Mutating a nanobody against a cyanobacterial YlxR protein

A lone tryptophan sits on a strand of our target, a YlxR domain-containing protein from Cyanobacteriota, in a binding site built mostly from helices and loops. The binder facing it is a nanobody. Every structure and every verdict on binding here comes from computation, with nothing measured.

The target sequence is: MKPNYRRCISCGRVALKSEFWRIVRDRDSGELQLDRGMGRSAYICPQASCLQVAQKKNRLGRSLKVKTVSEVLYQTLLQRLVTEP

The starting nanobody is: AVQLQASGGGFVQPGGSLRLSCAASGFTVSDYNMNWFRQAPGKEREFVSEITPDRGNTYYADSVKGRFTISRDNSKNTVYLQMNSLRAEDTATYYCAKLRSFDGPSRNYYYWGQGTQVTVSS

Predicted structure:
């Protein structure tokens, strides 16, 4: 895979990492952060189907090696999609 | 310019059916992810359905799966939502949306059409 390319955990699309949301398990706090931080990262297309798949199949938890992912995280991402700028 | 014209809403009794239409101009519907969302008064807008470009894979919210069917007619550049077995909880304004090409930190993910009202009441 090219150095600046990543794969969506939900649909497998390969694209520039800037085309995805980045979810980070922060090395220092261990908490999950959106778009910033240092640590294990997972990438997801900013679209409803990919978010639904990630939630239903616990793709973030599996990719980031955490037992559960907060519903607040998923609701935050859904609100990003549906809120008009 | 991208335009999305949603229509087909109305009043219907529980158990009834409606078909919503979303006529598109300024782009080809088969080239983009096309979505239906809905928003009831006092609630956040929620995902209803999606159809993907090209192959036309479909996705549904759990609350509508088995009752709603998204489709498209490429010759008319139109996306449809067939809604069957309607319930009072389906009452909402329904929005057709086209996924934008995501580029950077912009939080402008969809082009939104005007909504069409669906009211399910006895």
């Amino acid at each position: 895979m090219k150095p600046n390319y990543r794969r969506c955990i939900s649909c497998g699309r390969v694209a520039l990492k800037s085309e995805f949301w980045r979810i980070v398990r922060d090395r220092d706090s261990g908490e999950l952060q959106l778009d910033r931080g240092m640590g294990r990262s997972a990438y997801i297309c900013p679209q409803a189907s990919c978010l639904q798949v990630a939630q239903k199949k616990n793709r973030l938890g599996r990719s980031l090696k955490v037992k559960t992912v907060s519903e607040v995280l998923y609701q935050t991402l859904l609100q990003r999609l549906v809120t008009e700028p | 310019a991208v335009q999305l014209q949603a229509s087909g809403g109305g009043f219907v009794q529980p158990g009834g059916s409606l078909r919503l239409s979303c006529a598109a101009s300024g782009f080809t519907v088969s080239d983009y992810n096309m979505n239906w969302f809905r928003q009831a008064p006092g609630k956040e807008r929620e995902f209803v359905s999606e159809i993907t470009p090209d192959r036309g894979n479909t996705y549904y919210a759990d609350s509508v799966k088995g009752r709603f069917t998204i489709s498209r007619d490429n010759s008319k550049n139109t996306v449809y939502l067939q809604m069957n077995s309607l319930r009072a909880e389906d009452t909402a304004t329904y929005y057709c949306a086209k996924l934008r090409s995501f580029d950077g930190p912009s939080r402008n993910y969809y082009y939104w059409g005007q909504g069409t009202q669906v009211t399910v009441s006895s």

Numbering runs sequentially along each chain, with no antibody scheme. Each design is made from the running best and compared with it.

Does Tyr110Ile weaken binding? In the nanobody's third binding loop, CDR3, Tyr110 hydrogen-bonds to the backbone of target Ala48 and rests against target Leu81. Yes, predicted binding falls sharply, and the tyrosine stays. The complex cannot be modelled with confidence, but isoleucine lacks both the ring and the hydroxyl, so it probably cannot fill either role.

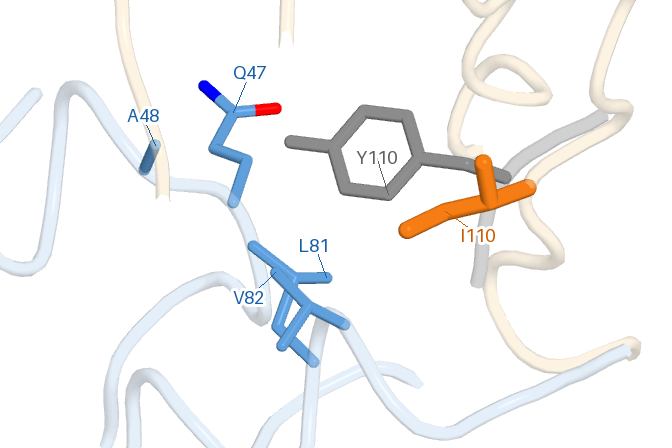
Tyr110Ile near target Ala48 and Leu81, with the old side chain gray, the new one orange and target residues blue. Throughout, dashed lines are the polar contacts of just the one model drawn; the text goes by what most predictions agree on, which may be fewer bonds.

Suppose we swap in Phe102Ile, replacing a CDR3 ring that lies against target Glu19 and Pro46. Would that be an upgrade? No, the prediction is more of a wash, and the starting design remains the running best. Isoleucine finds no lasting contact, which suggests the ring contributes little.

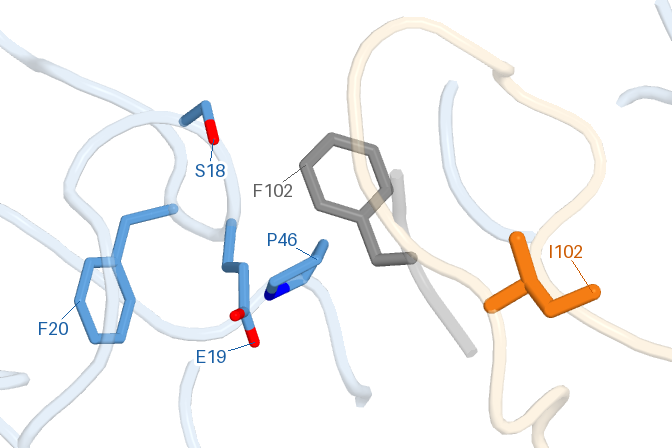
Phe102Ile beside target Glu19 and Pro46.

Does Phe102Pro, which takes the same ring away from target Glu19 and Pro46, make the nanobody a weaker binder? No, it is predicted to be a stronger one, and it becomes the running best. Proline touches only Glu19. Because its ring restricts the backbone, the gain may come from the shape of the loop.

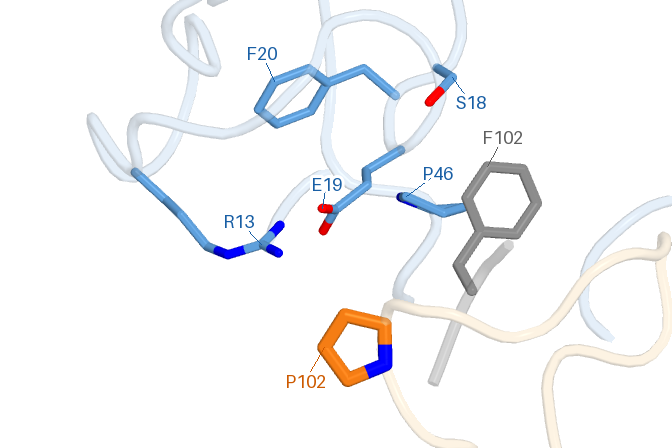
Phe102Pro with target Arg13, Glu19 and Pro46.

Is it true that Pro102Leu, replacing the proline against target Glu19, would impair recognition? True, predicted recognition suffers, and proline is kept. Leucine only grazes Glu19, and nanobody Arg45 loses its salt bridge to target Glu84. With phenylalanine, isoleucine and leucine all behind proline, backbone restraint seems more useful here than hydrophobic bulk.

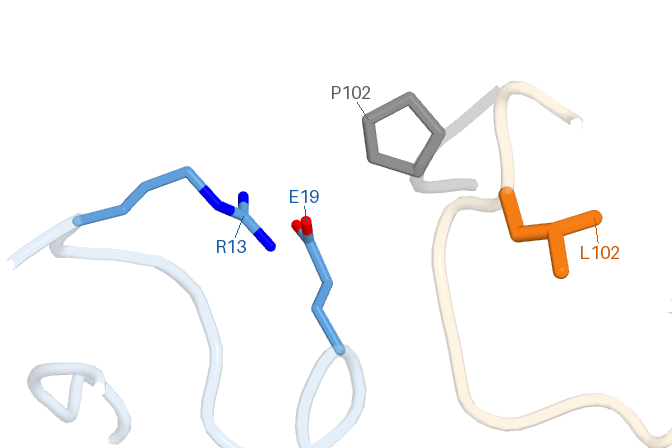
Pro102Leu near target Arg13 and Glu19.

What is the effect of Arg107Phe + Tyr109Phe? In CDR3, Arg107 sits near the like charge of target Arg80, while Tyr109 hydrogen-bonds to the target's tryptophan, Trp21, and nestles among Trp21, Pro46, Arg80 and Leu81. Negative, by a large predicted margin, so the pair is dropped. No reliable pose emerges. Losing the tyrosine hydroxyl is a plausible cause, though the two mutations cannot be judged separately.

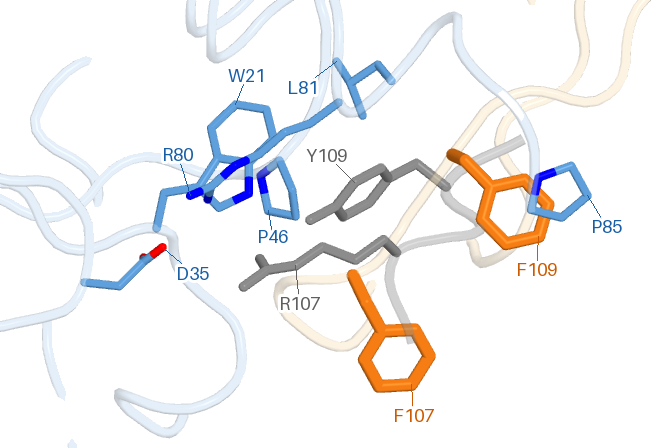
Arg107Phe + Tyr109Phe among target Trp21, Pro46, Arg80 and Leu81.

Does Leu99His, at a CDR3 residue leaning on target Gln47, weaken binding? No, predicted binding looks unaffected, and leucine stays. Histidine keeps the Gln47 contact and hydrogen-bonds to the backbone of target Pro46, while nanobody Asn33 gains a hydrogen bond to Gln47. These bonds may only repay the cost of taking polar groups out of water.

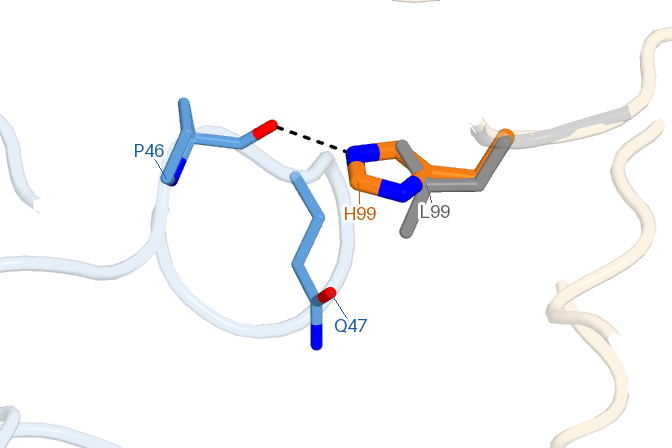
Leu99His beside target Pro46 and Gln47.

Suppose Asp103Glu lengthens a CDR3 side chain that has no persistent contact with the target. Is that an upgrade? No, computed binding is about level, and the mutation is left behind. Glutamate finds no partner either. Elsewhere, nanobody Phe47 and Asp62 settle against target Gln52 and Lys56 respectively, without evident benefit.

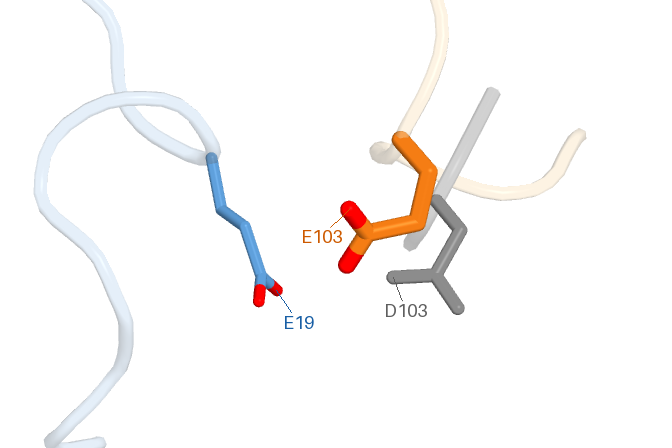
Asp103Glu near target Glu19.

Does Asp103Pro, at that same unengaged aspartate, make a weaker binder? No, the model gives a stronger one, and this is the new running best. Pro103 meets target Pro46, and nanobody Arg107 now lies against target Arg80. Since exchanging one acid for another changes little, the gain plausibly reflects a stiffer loop, the new packing or the removal of charge.

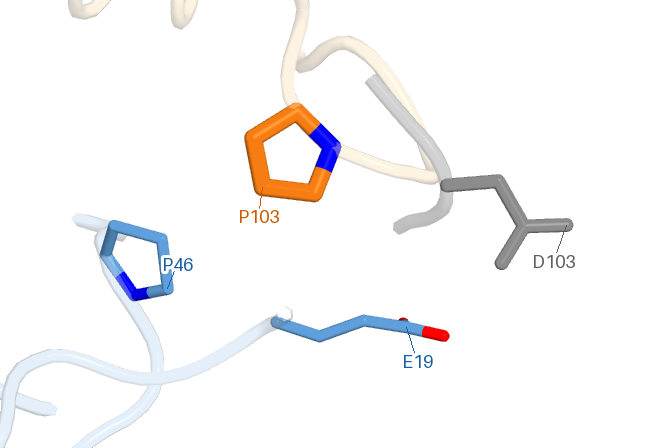
Asp103Pro near target Glu19 and Pro46, with the old binder overlaid on the new pose.

Tyr59 in the nanobody's CDR2 touches target Ser49, and its Leu99 touches target Gln47. Is it true that Tyr59Leu + Leu99Glu would impair recognition? True, and severely so in the prediction, so neither is kept. Leu59 still reaches Ser49, and both Glu99 and nanobody Asn33 hydrogen-bond to Gln47. However, nanobody Arg107 loses a salt bridge that the running best makes with target Asp35. That loss, the missing ring or a partly buried charge could each contribute.

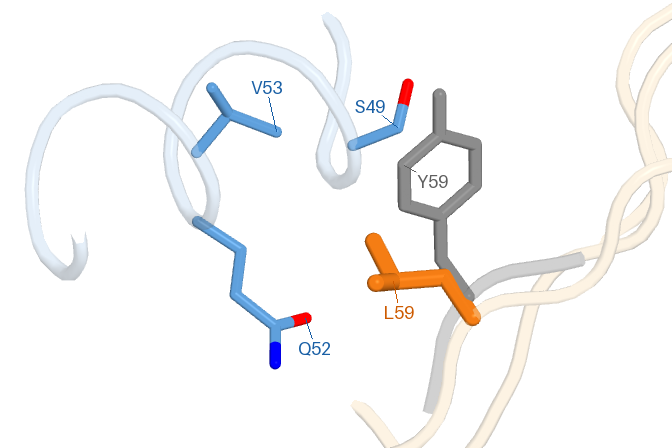
Tyr59Leu with target Ser49, Gln52 and Val53.

What does Asn108Met do, at a CDR3 position resting on the target's terminal Pro85? The predicted effect is neutral, and the running best is unchanged. Methionine also rests on Pro85, while nanobody Pro103 slips off target Pro46. A greasier side chain appears to offer little here.

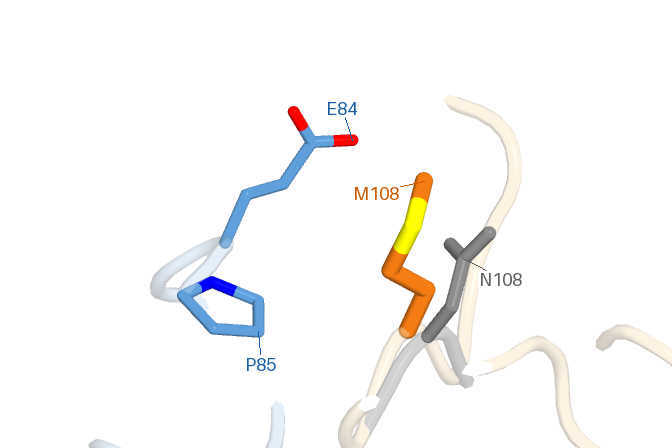
Asn108Met beside target Glu84 and Pro85.

Does Glu50His weaken binding? This CDR2 glutamate presses against target Ser49 and hydrogen-bonds to both its backbone and its side chain. Yes, modelled binding drops steeply, and glutamate stays. There is no trustworthy structure to inspect, but a carboxylate can accept bonds from a backbone amide and a hydroxyl together, an arrangement histidine probably cannot copy.

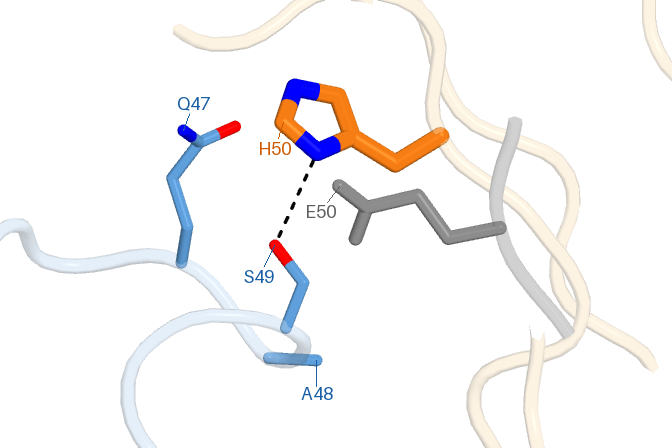
Glu50His with target Gln47, Ala48 and Ser49.

Suppose we introduce Asn35Leu + Tyr59Leu, where CDR1 Asn35 brushes target Ala48 and CDR2 Tyr59 meets target Ser49. Would that be an upgrade? No, it is a large predicted downgrade and is discarded. The nanobody's placement becomes uncertain. Both designs containing Tyr59Leu fare badly, which casts suspicion on it, but neither tests it alone.

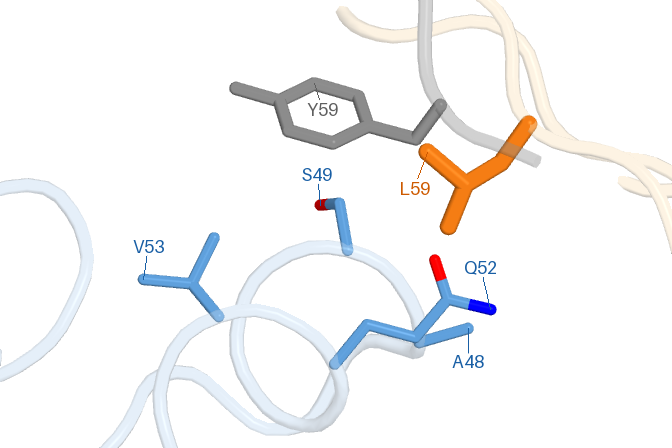
Tyr59Leu near target Ala48, Ser49, Gln52 and Val53.

Does Arg107Leu + Tyr109Thr make a weaker binder? Nanobody Arg107 pairs with target Asp35 and lies along Arg80, while nanobody Tyr109 holds its place against target Trp21 and the surrounding residues. Yes, a far weaker one by prediction, and both original residues stay. No dependable pose results. Threonine is probably too short to replace the tyrosine, although the loss of the arginine may matter too.

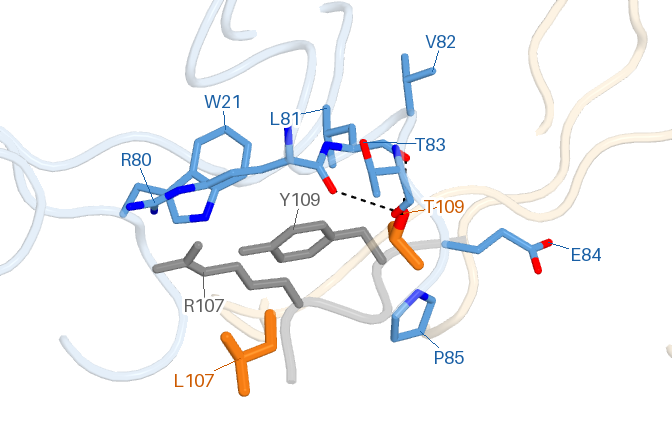
Arg107Leu + Tyr109Thr among target Trp21, Arg80 and Leu81.

Asn108Arg puts a positive charge in place of the asparagine touching target Pro85. Is it true that this would impair recognition? Not true: predicted recognition improves, giving a new running best. Arg108 keeps the Pro85 contact and forms a salt bridge with target Glu84, and nanobody Pro103 reaches target Glu19. Meanwhile, nanobody Arg45 and Arg107 lose their bridges to Glu84 and Asp35. As methionine brings no gain here, charge pairing with the target's acidic tail is a likelier explanation than length.

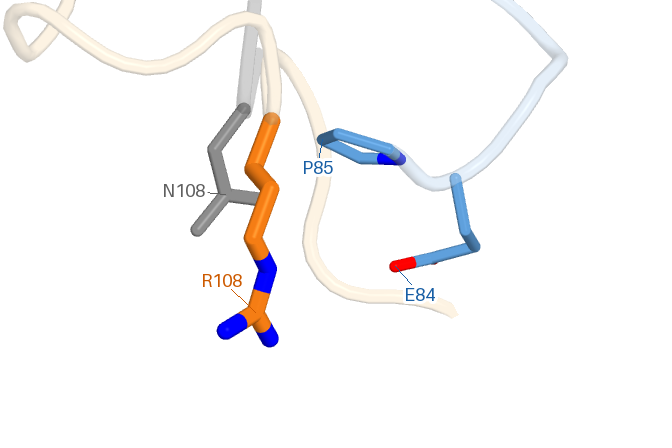
Asn108Arg beside target Glu84 and Pro85.

What is the effect of Arg107Glu, which reverses a positive charge lying against target Arg80? Negative, the prediction says, so arginine stays. Glu107 ends up near target Asp35, trading one like-charge neighbor for another. Nanobody Glu50 also loses its packing against target Ser49, and Pro103 leaves target Glu19 and Pro46. The reversal may fail because this position has target charges of both signs nearby.

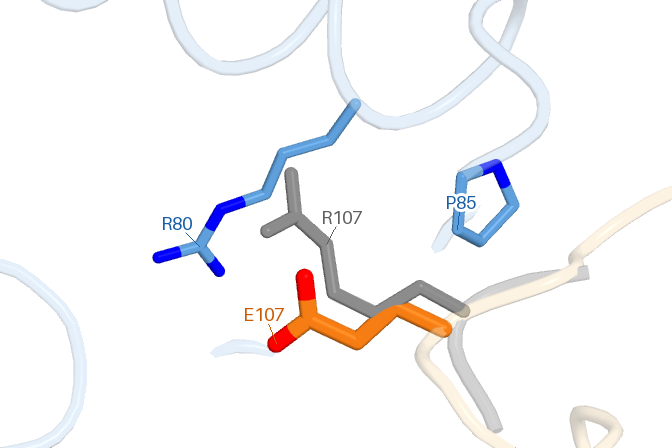
Arg107Glu near target Arg80 and Pro85.

Does Ser101Pro + Gly104Asn, at CDR3 positions with no stable hold on the target, weaken binding? No, it strengthens predicted binding, and the pair joins the running best. Pro101 makes no lasting contact, and Asn104 only skims target Pro46. Nanobody Pro102 regains target Glu19, Pro103 loosens from Glu19 and Pro46, and nanobody Arg107 trades its packing against target Arg80 for the Asp35 salt bridge. A reshaped loop is a reasonable inference, though neither mutation can take the credit alone.

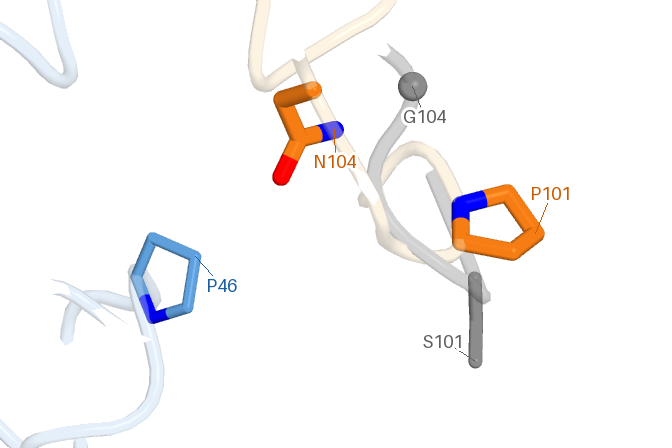
Ser101Pro + Gly104Asn near target Pro46.

Suppose we swap in Pro103Arg, now that this proline only brushes target Ser18 and Glu19. Would that be an upgrade? No, it is a steep downgrade in computed binding, and proline stays. Arginine finds no steady partner, while nanobody Trp112 gains a contact with target Glu84. The contacts do not explain the drop, which may reflect proline's role in shaping the loop.

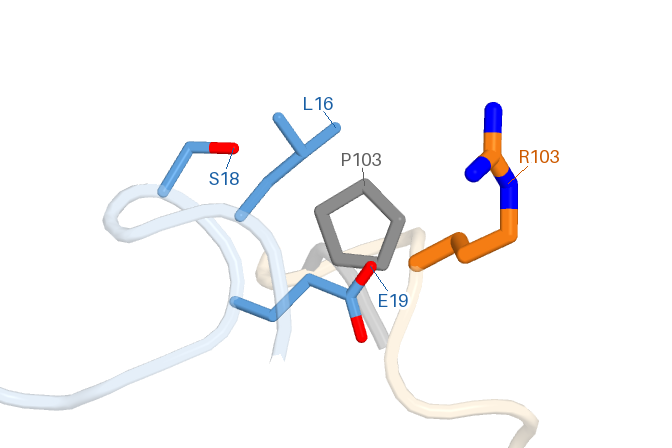
Pro103Arg with target Leu16, Ser18 and Glu19.

The best design overall carries Ser101Pro + Phe102Pro + Asp103Pro + Gly104Asn + Asn108Arg. It is predicted to bind far better than the start, with a confidently modelled interface.

Its sequence is: AVQLQASGGGFVQPGGSLRLSCAASGFTVSDYNMNWFRQAPGKEREFVSEITPDRGNTYYADSVKGRFTISRDNSKNTVYLQMNSLRAEDTATYYCAKLRPPPNPSRRYYYWGQGTQVTVSS

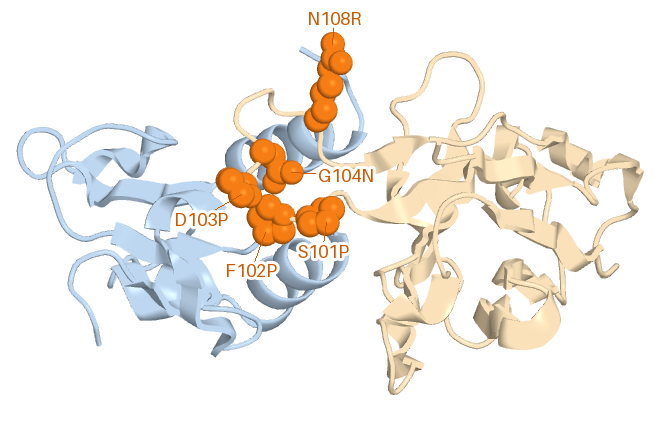
The final complex, with the target pale blue, the nanobody pale orange and side chains that differ from the start as orange spheres.

So what does this target want from a binder? The predictions favor a tyrosine at nanobody position 110, spanning target Ala48 and Leu81, and a glutamate at 50 to hydrogen-bond with target Ser49. They also favor keeping Tyr109 against target Trp21, Arg107 near target Asp35 and Tyr59 on target Ser49, although those two tyrosines are changed only alongside other residues. The framework supplies further contacts that no mutation tests, including Phe37, Arg45 and Trp112 around target Val82, Phe47 on target Ala48 and Gln52, and Asp62 paired with target Lys56.

In CDR3, the predictions favor prolines at 102 and 103, apparently for loop shape, along with Pro101 and Asn104 as a pair. Arginine is preferred at 108, though its salt bridge to target Glu84 does not persist in the final model. They disfavor an acid at 107, giving up the prolines at 102 or 103, and replacing the side chains that hydrogen-bond to target Ala48 and Ser49. Extra hydrogen bonds from position 99 bring no predicted gain, so leucine is enough there.